The binder in this study, a nanobody, covers a patch of precorrin-2 dehydrogenase from Pseudomonadota where strands lie beside a short helical stretch. The strands present charged, hydroxyl-bearing and aliphatic side chains, while the helix and the loop before it mix acidic residues with leucines.

Target sequence: MDHLPIFCQLRDRDCLIVGGGDVAERKARLLLEAGARLTVNALTFIPQFTVWANEGMLTLVEGPFDETLLDSCWLAIAGRSQPLTTIPSGDRSH

Starting nanobody: QVQLQESGGGLVQAGGSLRLSCAASAADSRVLTMGWYRQAPGKERAAAAAAGERGRTSAADSVKGRFTISRDNAKNTVYLQMNSLKPEDTAVYYCAAFFARPPGTFYWGQGTQVTVSS

Predicted complex (target, then binder):
């Protein structure tokens, strides 16, 4: 079995997401629905994050990831859409 | 209202030491990361060292092994021990702190001058 299911109480738990894109947004939405105290760290953020921050729903940390942020969370989640082991940097835009 | 009070700057000869301190006053919110940025003449402000709530630290490559950061959470105070100082360490050193609430800003100190003479 490649997965271990767990049940976590996230209400009022400090959680960190690293990433400010669409994948991070989906994860952030789930954590907010669970009642987590959420911090999101990224170099840039898609607009929904600014909306949430202005409403007081979460905290944004703009900048490169700094490991000292791990001291401030019980759970940290990567907000990337691809496996961490290899990620092509190729340009696919038109 | 949040204020950051720095102290400990000054003039020192190369190879010398200084210790900076910064106390964060009167916040109703947790302080997540505290640290030090520095701005040398003609350069952009850059991170020097930071400390998390449980003792995790980071430092810029240029100061690793020479600067040690520590933090006293009961006093909301961060310290920067600077050893083996070099003329290129000459800068204004700014305390910075990130508070959990309200959302999303670093607070900056007024800065303290560190001058390292050769």
């Amino acid at each position: 079995m490649d997965h271990l299911p767990i049940f976590c109480q996230l209400r009022d738990r400090d959680c960190l997401i690293v990433g400010g894109g669409d994948v991070a947004e989906r994860k952030a939405r789930l954590l907010l629905e669970a009642g987590a105290r959420l911090t999101v760290n990224a170099l840039t953020f898609i607009p929904q994050f600014t909306v949430w921050a202005n409403e007081g729903m979460l905290t944004l940390v703009e900048g490169p990831f700094d490991e000292t942020l791990l001291d401030s969370c019980w759970l940290a989640i990567a907000g990337r859409s691809q496996p961490l082991t290899t990620i092509p940097s190729g340009d696919r835009s038109h | 209202q949040v204020q950051l009070q720095e102290s400990g700057g000054g003039l020192v000869q190369a190879g010398g030491s200084l210790r900076l301190s910064c106390a964060a006053s009167a916040a109703d919110s947790r302080v997540l990361t505290m640290g030090w940025y520095r701005q040398a003449p003609g350069k952009e402000r850059a991170a020097a060292a930071a400390a998390g709530e449980r003792g995790r630290t980071s430092a810029a490559d240029s100061v690793k092994g020479r600067f040690t950061i520590s933090r006293d959470n009961a006093k909301n105070t961060v310290y920067l021990q600077m050893n083996s100082l070099k003329p290129e360490d000459t800068a204004v050193y700014y305390c910075a702190a990130f508070f959990a609430r309200p959302p999303g800003t670093f607070y900056w100190g007024q800065g303290t001058q560190v001058t390292v003479s050769s």

Numbering runs sequentially along each chain and follows no antibody scheme. The target's strands contribute D14, R37, T39 and T59 to V61, its helix E67 to S72, and its loops G56, L58, F65 and D66. Every structure and outcome here is a computational prediction, untested by experiment. The starting nanobody, which has no reliably modelled position on the target, is the first lead.

## Candidate 1: all three binding loops

L32->F + G52->L + P103->Y scores below the starting design. Each loop receives a larger side chain, but neither version docks convincingly, so contacts cannot explain the difference.

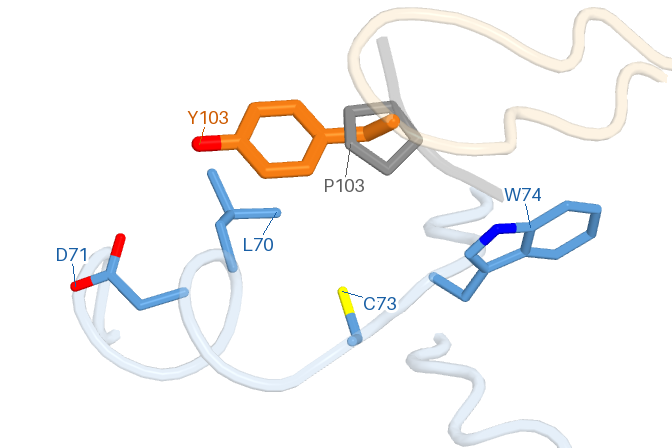
P103->Y near target L70, D71, C73 and W74, with the old binder laid onto the new pose, the old side chain gray, the new one orange and target residues blue. Each close-up shows one of several predicted models, with close polar atoms joined by dashes; a bond that most other predictions lack is treated as absent in the text.

## Candidate 2: the middle of CDR3

R101->Q + P102->L + G104->N is predicted to be advantageous and becomes the current lead. The nanobody now takes a defined position. Its L102 and N104 lie against target R37, which Q101 just grazes, and N104 also forms a hydrogen bond to target T39 and a backbone hydrogen bond with T59. Removing a positive charge near an arginine and adding an amide near a threonine both plausibly help, though their effects are not separated here.

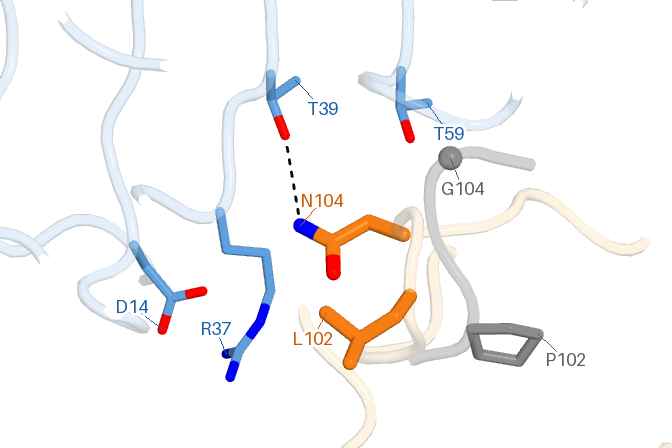
G104->N and P102->L with target D14, R37, T39 and T59, the old binder laid onto the new pose.

## Candidate 3: CDR2 and the base of CDR3

A50->N + S58->V + F98->L scores above the current lead, and all three mutations are kept. Binder A50 and S58 only skim the target, whereas N50 hydrogen-bonds to target D66 and V58 rests on target T68. Binder T33 and R56 also settle against target L69 and T68, respectively. L98 gives up most of the phenylalanine's packing on target T39, T59 and L69, so the gains around the helix appear to outweigh any cost.

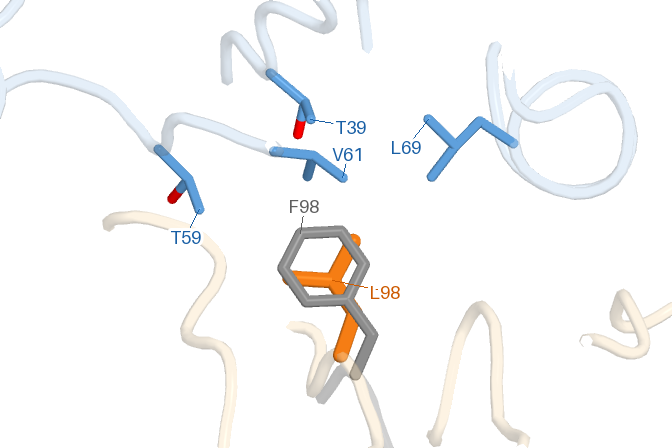
F98->L with target T39, T59, V61 and L69.

## Candidate 4: an arginine in CDR2

R54->A is predicted to be tolerated, scoring level with the current lead, which retains R54. Alanine loses the arginine's hydrogen bond to the main chain of target D71, but still packs there and keeps its own backbone hydrogen bond. The main chain seems to matter more than the side chain at this position.

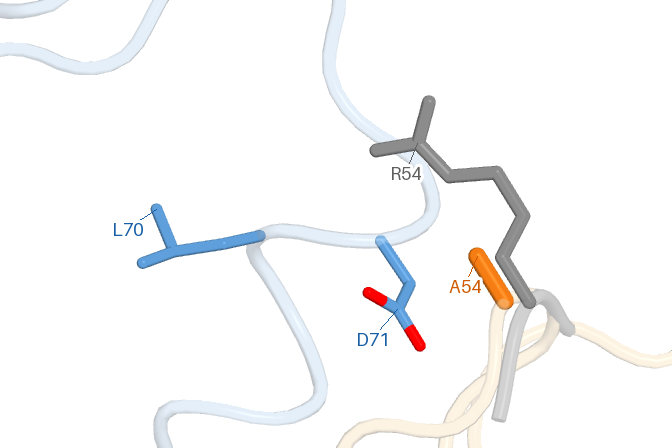
R54->A beside target L70 and D71.

## Candidate 5: an amide at position 100

With A100->N, the nanobody is predicted to bind more tightly, and the mutation is carried forward. Alanine makes no lasting contact, while asparagine hydrogen-bonds to target D14 and R37. An amide both donates and accepts hydrogen bonds, which probably suits this pair of opposite charges.

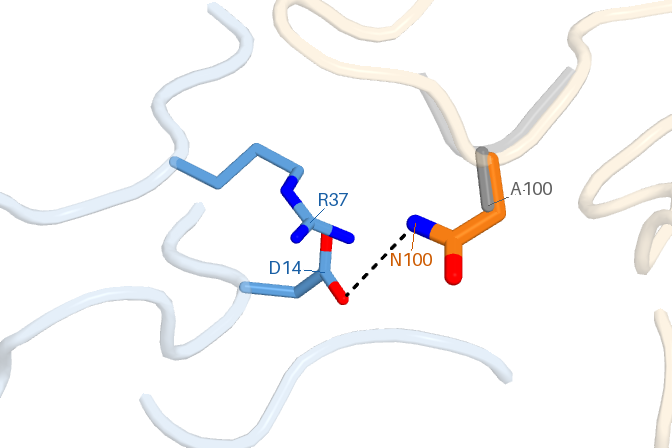
A100->N with target D14 and R37.

## Candidate 6: proline in CDR1

L32->P is predicted to be severely damaging. Binder L32 sits against target S72, and with proline there the nanobody has no dependable placement. Proline restricts the backbone and lacks an amide hydrogen, so it may distort the loop as well as remove the leucine's contact.

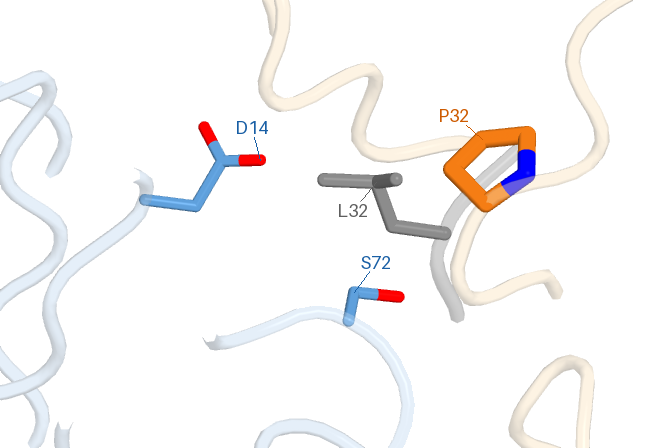
L32->P near target D14 and S72.

## Candidate 7: nonpolar positions in CDR1 and CDR3

L32->Q + P103->L + F106->Y scores below the current lead. Binder Q32 and Y106 preserve the contacts with target S72 and V61, but L103 reaches only target G56, where proline also covers L58. Nearby, binder N100 loses its hydrogen bond to target R37, and L102 exchanges packing on that arginine for a backbone hydrogen bond. A new salt bridge from binder R30 to target D14 apparently does not make up for the disturbed CDR3.

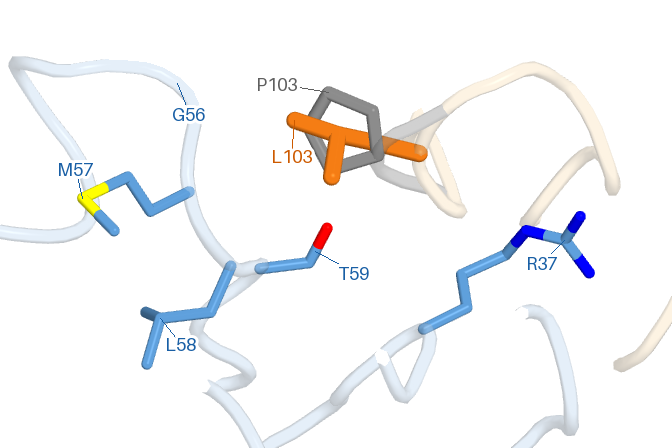
P103->L with target R37, G56, L58 and T59.

## Candidate 8: two aspartates and a valine

T33->D + A51->V + N104->D is computed to be strongly unfavorable, leaving no well-defined complex. In the current lead, binder T33 hydrogen-bonds to target T68 and packs against L69, while A51 brushes T68. Binder N104 now bonds to target D14 as well as T39. Aspartate at 104 would replace a donor with a negative charge next to D14, a likely conflict, although the other mutations may contribute.

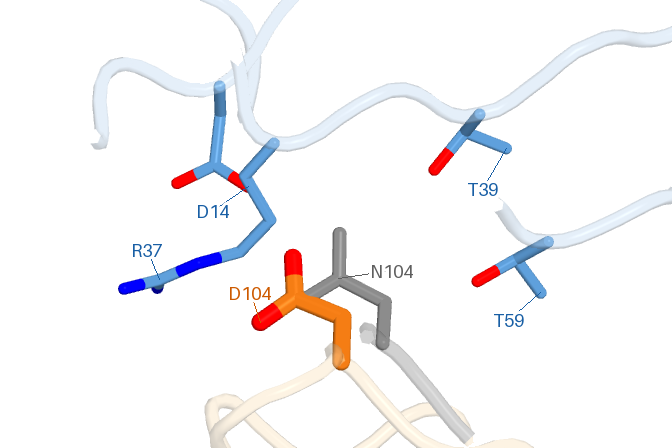
N104->D with target D14, R37, T39 and T59, the variant laid onto the earlier pose.

## Candidate 9: two glycines and position 101

G52->D + G55->N + Q101->R scores far below the current lead and cannot be placed with confidence. Binder G52 lies close to target T68 and D71, and G55 makes a backbone hydrogen bond to D71. Replacing these glycines may strain the turn, and D52 would bring acid toward acid. Binder R101 likewise returns a positive charge to the neighborhood of target R37.

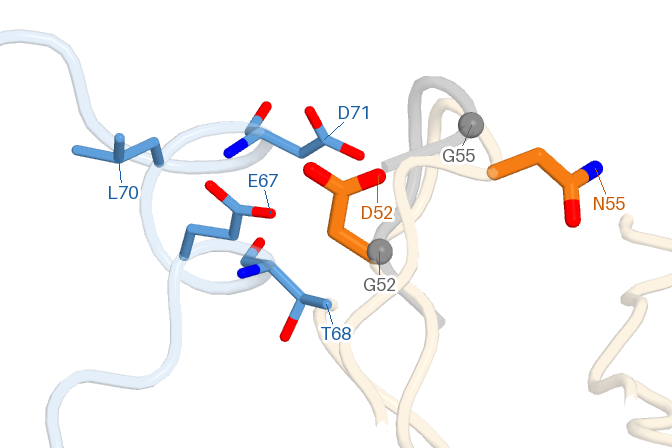
G52->D and G55->N with target E67, T68, L70 and D71, the variant laid onto the earlier pose.

## Candidate 10: positions 54, 57 and 103

R54->V + T57->L + P103->S is predicted to be highly damaging, and the docking becomes uncertain. In the current lead, binder R54 engages target D71, T57 skims target E67 and T68, and P103 covers target G56 and L58. Since alanine is tolerated at 54, losing the arginine is an unlikely sole cause. Valine's branching, the larger leucine or the loss of proline's rigidity could each be involved.

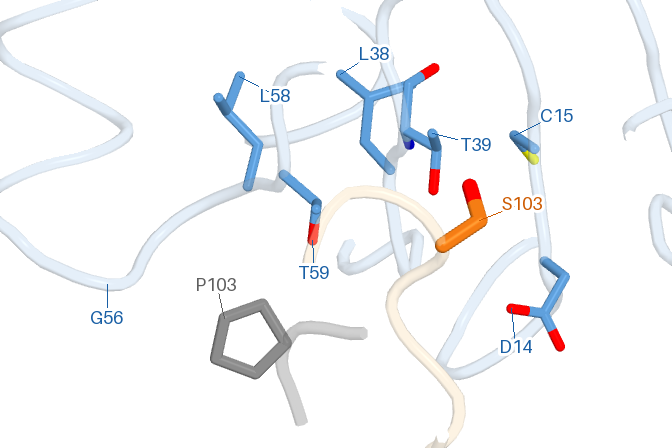
P103->S near target T39, G56, L58 and T59, the variant laid onto the earlier pose.

## Candidate 11: smaller side chains

With A51->G + E53->G + L102->V, the nanobody is predicted to bind more weakly. Position 51 stays in marginal contact with target T68. Binder G53 retains the backbone hydrogen bond to target D71 but loses the glutamate's bond to S72, and V102 scarcely reaches target R37, where leucine packs. The shorter side chains at 53 and 102 seem to give up useful reach.

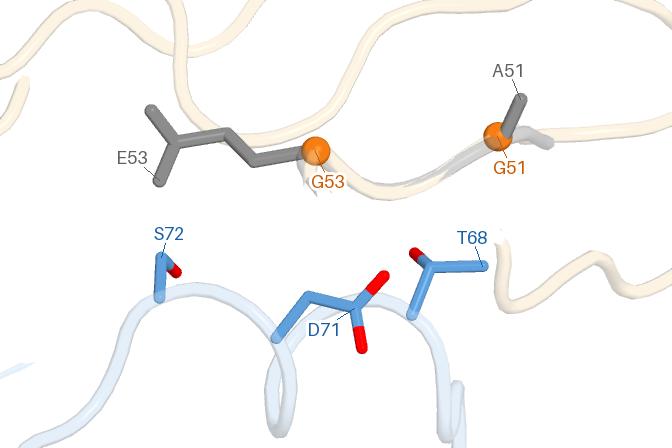
E53->G and A51->G with target T68, D71 and S72.

## Candidate 12: positions 52, 102 and 106

G52->L + L102->P + F106->E is computed to be very unfavorable, with no credible binding position. Leucine may crowd the target helix where glycine fits. Proline replaces the leucine that lies along target R37, and glutamate puts a charge where phenylalanine meets nonpolar target V61. Any of these could unsettle the complex.

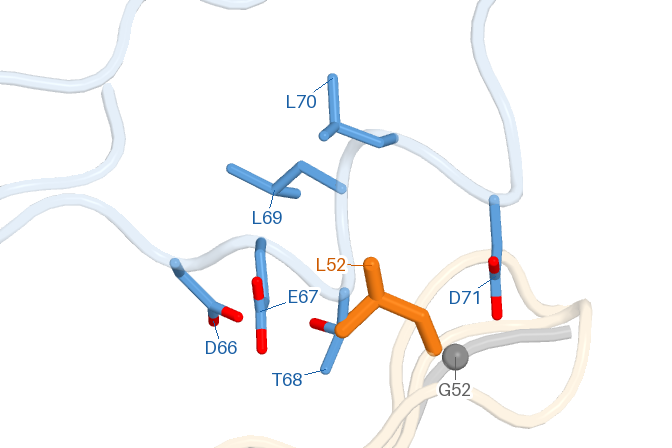
G52->L beside target D66 to D71, the variant laid onto the earlier pose.

## Candidate 13: positions 30 and 100

R30->Y + N100->S scores below the current lead. Tyrosine loses the arginine's faint contacts with target D14 and S72. Serine still hydrogen-bonds to target R37 but no longer to D14, and binder N104 loses its bond to target T39. This fits the idea that the longer amide at 100 supports a polar network across the strands.

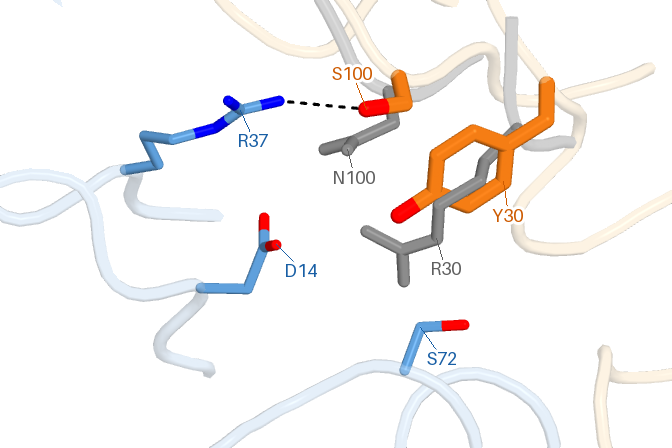
N100->S and R30->Y with target D14, R37 and S72.

## Candidate 14: aromatic side chains at 58 and 99

V58->H + F99->Y is predicted to be advantageous and becomes the current lead. Where valine rests on target T68, histidine lies against D66 and E67 and hydrogen-bonds to E67, although binder R56 ceases to pack on T68. A ring that can donate a hydrogen bond suits this acidic edge. Neither residue at 99 holds a steady contact, so histidine is the likelier source of the gain, but an indirect effect of tyrosine remains possible.

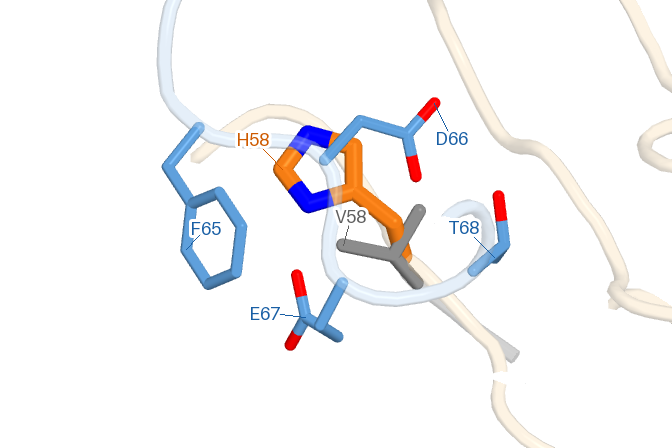
V58->H with target F65, D66, E67 and T68.

## Candidate 15: the CDR3 asparagines

N100->A + N104->G, which restores two starting residues, scores far below the current lead. The side-chain hydrogen bonds from these positions to target D14, R37 and T39 disappear, though G104 makes backbone bonds with target T59 and L60. Binder H58 and P103 lose their packing on target D66 and L58, respectively. Binder R30 gains a salt bridge to target D14 but comes near the like charge of R37. The size of the drop suggests that the amides together anchor CDR3.

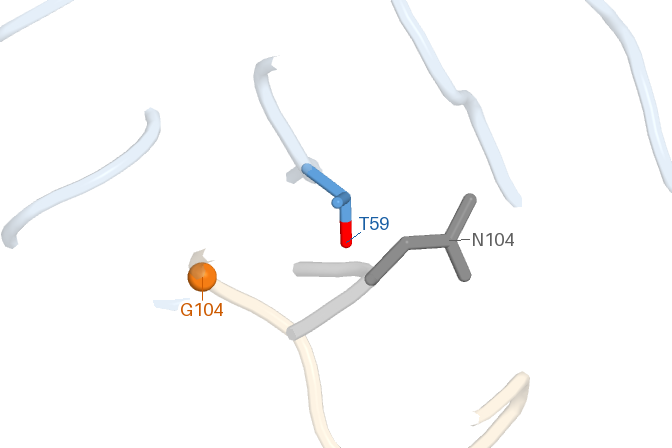
N104->G beside target T59, the old binder laid onto the new pose.

## Candidate 16: positions 50, 55 and 56

With N50->Y + G55->E + R56->K, the nanobody is predicted to bind much more weakly. Tyrosine packs against target D66 and T68 but lacks the asparagine's hydrogen bond to D66. Binder E55 and K56 keep their backbone bonds to target D71, yet glutamate places a like charge beside it and lysine does not reproduce the arginine's salt bridge. Binder H58 loses its packing on target D66 and its bond to E67, and binder N104 its bond to target D14, which pairs with binder R30. Poorer charge matching and lost hydrogen bonds probably share the blame.

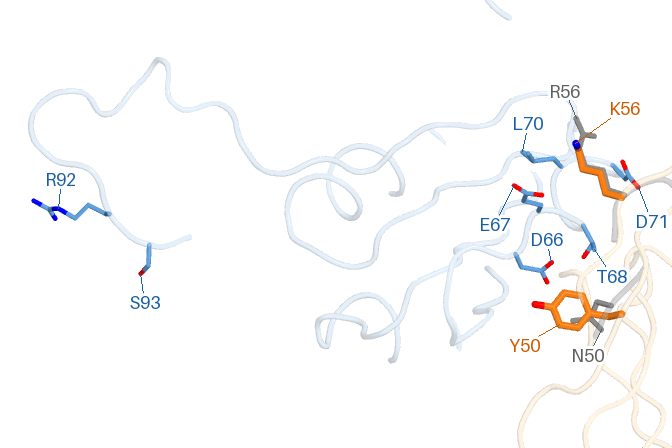
R56->K and N50->Y with target D66, E67, T68, L70 and D71.

## The resulting design

The best design is candidate 14, which scores far above the start and has a moderately confident predicted interface. It carries A50->N + S58->H + F98->L + F99->Y + A100->N + R101->Q + P102->L + G104->N.

Final sequence: QVQLQESGGGLVQAGGSLRLSCAASAADSRVLTMGWYRQAPGKERAAAANAGERGRTHAADSVKGRFTISRDNAKNTVYLQMNSLKPEDTAVYYCAALYNQLPNTFYWGQGTQVTVSS

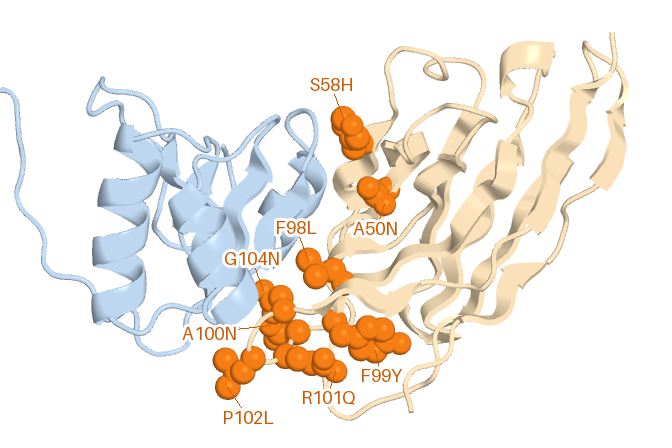
The whole final complex, with the target pale blue, the binder pale orange and side chains that differ from the start as orange spheres.

On the target's strands, the predictions favor neutral amides at binder positions 100 and 104, facing target D14, R37 and T39. Only the benefit of N100 is shown by a single mutation. Around them, the favored designs keep nonpolar side chains, with binder L102 on target R37, P103 on target G56 and L58, and F106 on target V61.

Along the helix, they favor hydrogen-bond donors at binder 50 and 58 for target D66 and E67, and retain binder L32 and T33 against target S72, T68 and L69. The backbone of binder residues 53 to 56 holds target D71, aided by a salt bridge from R56, while position 54 tolerates alanine.

The predictions argue against proline at binder 32. On the weaker evidence of combined mutations, they also argue against new acidic groups near target D14 or D71, a positive charge near target R37, replacing binder G52 or G55, and shortening the side chains that reach the strands.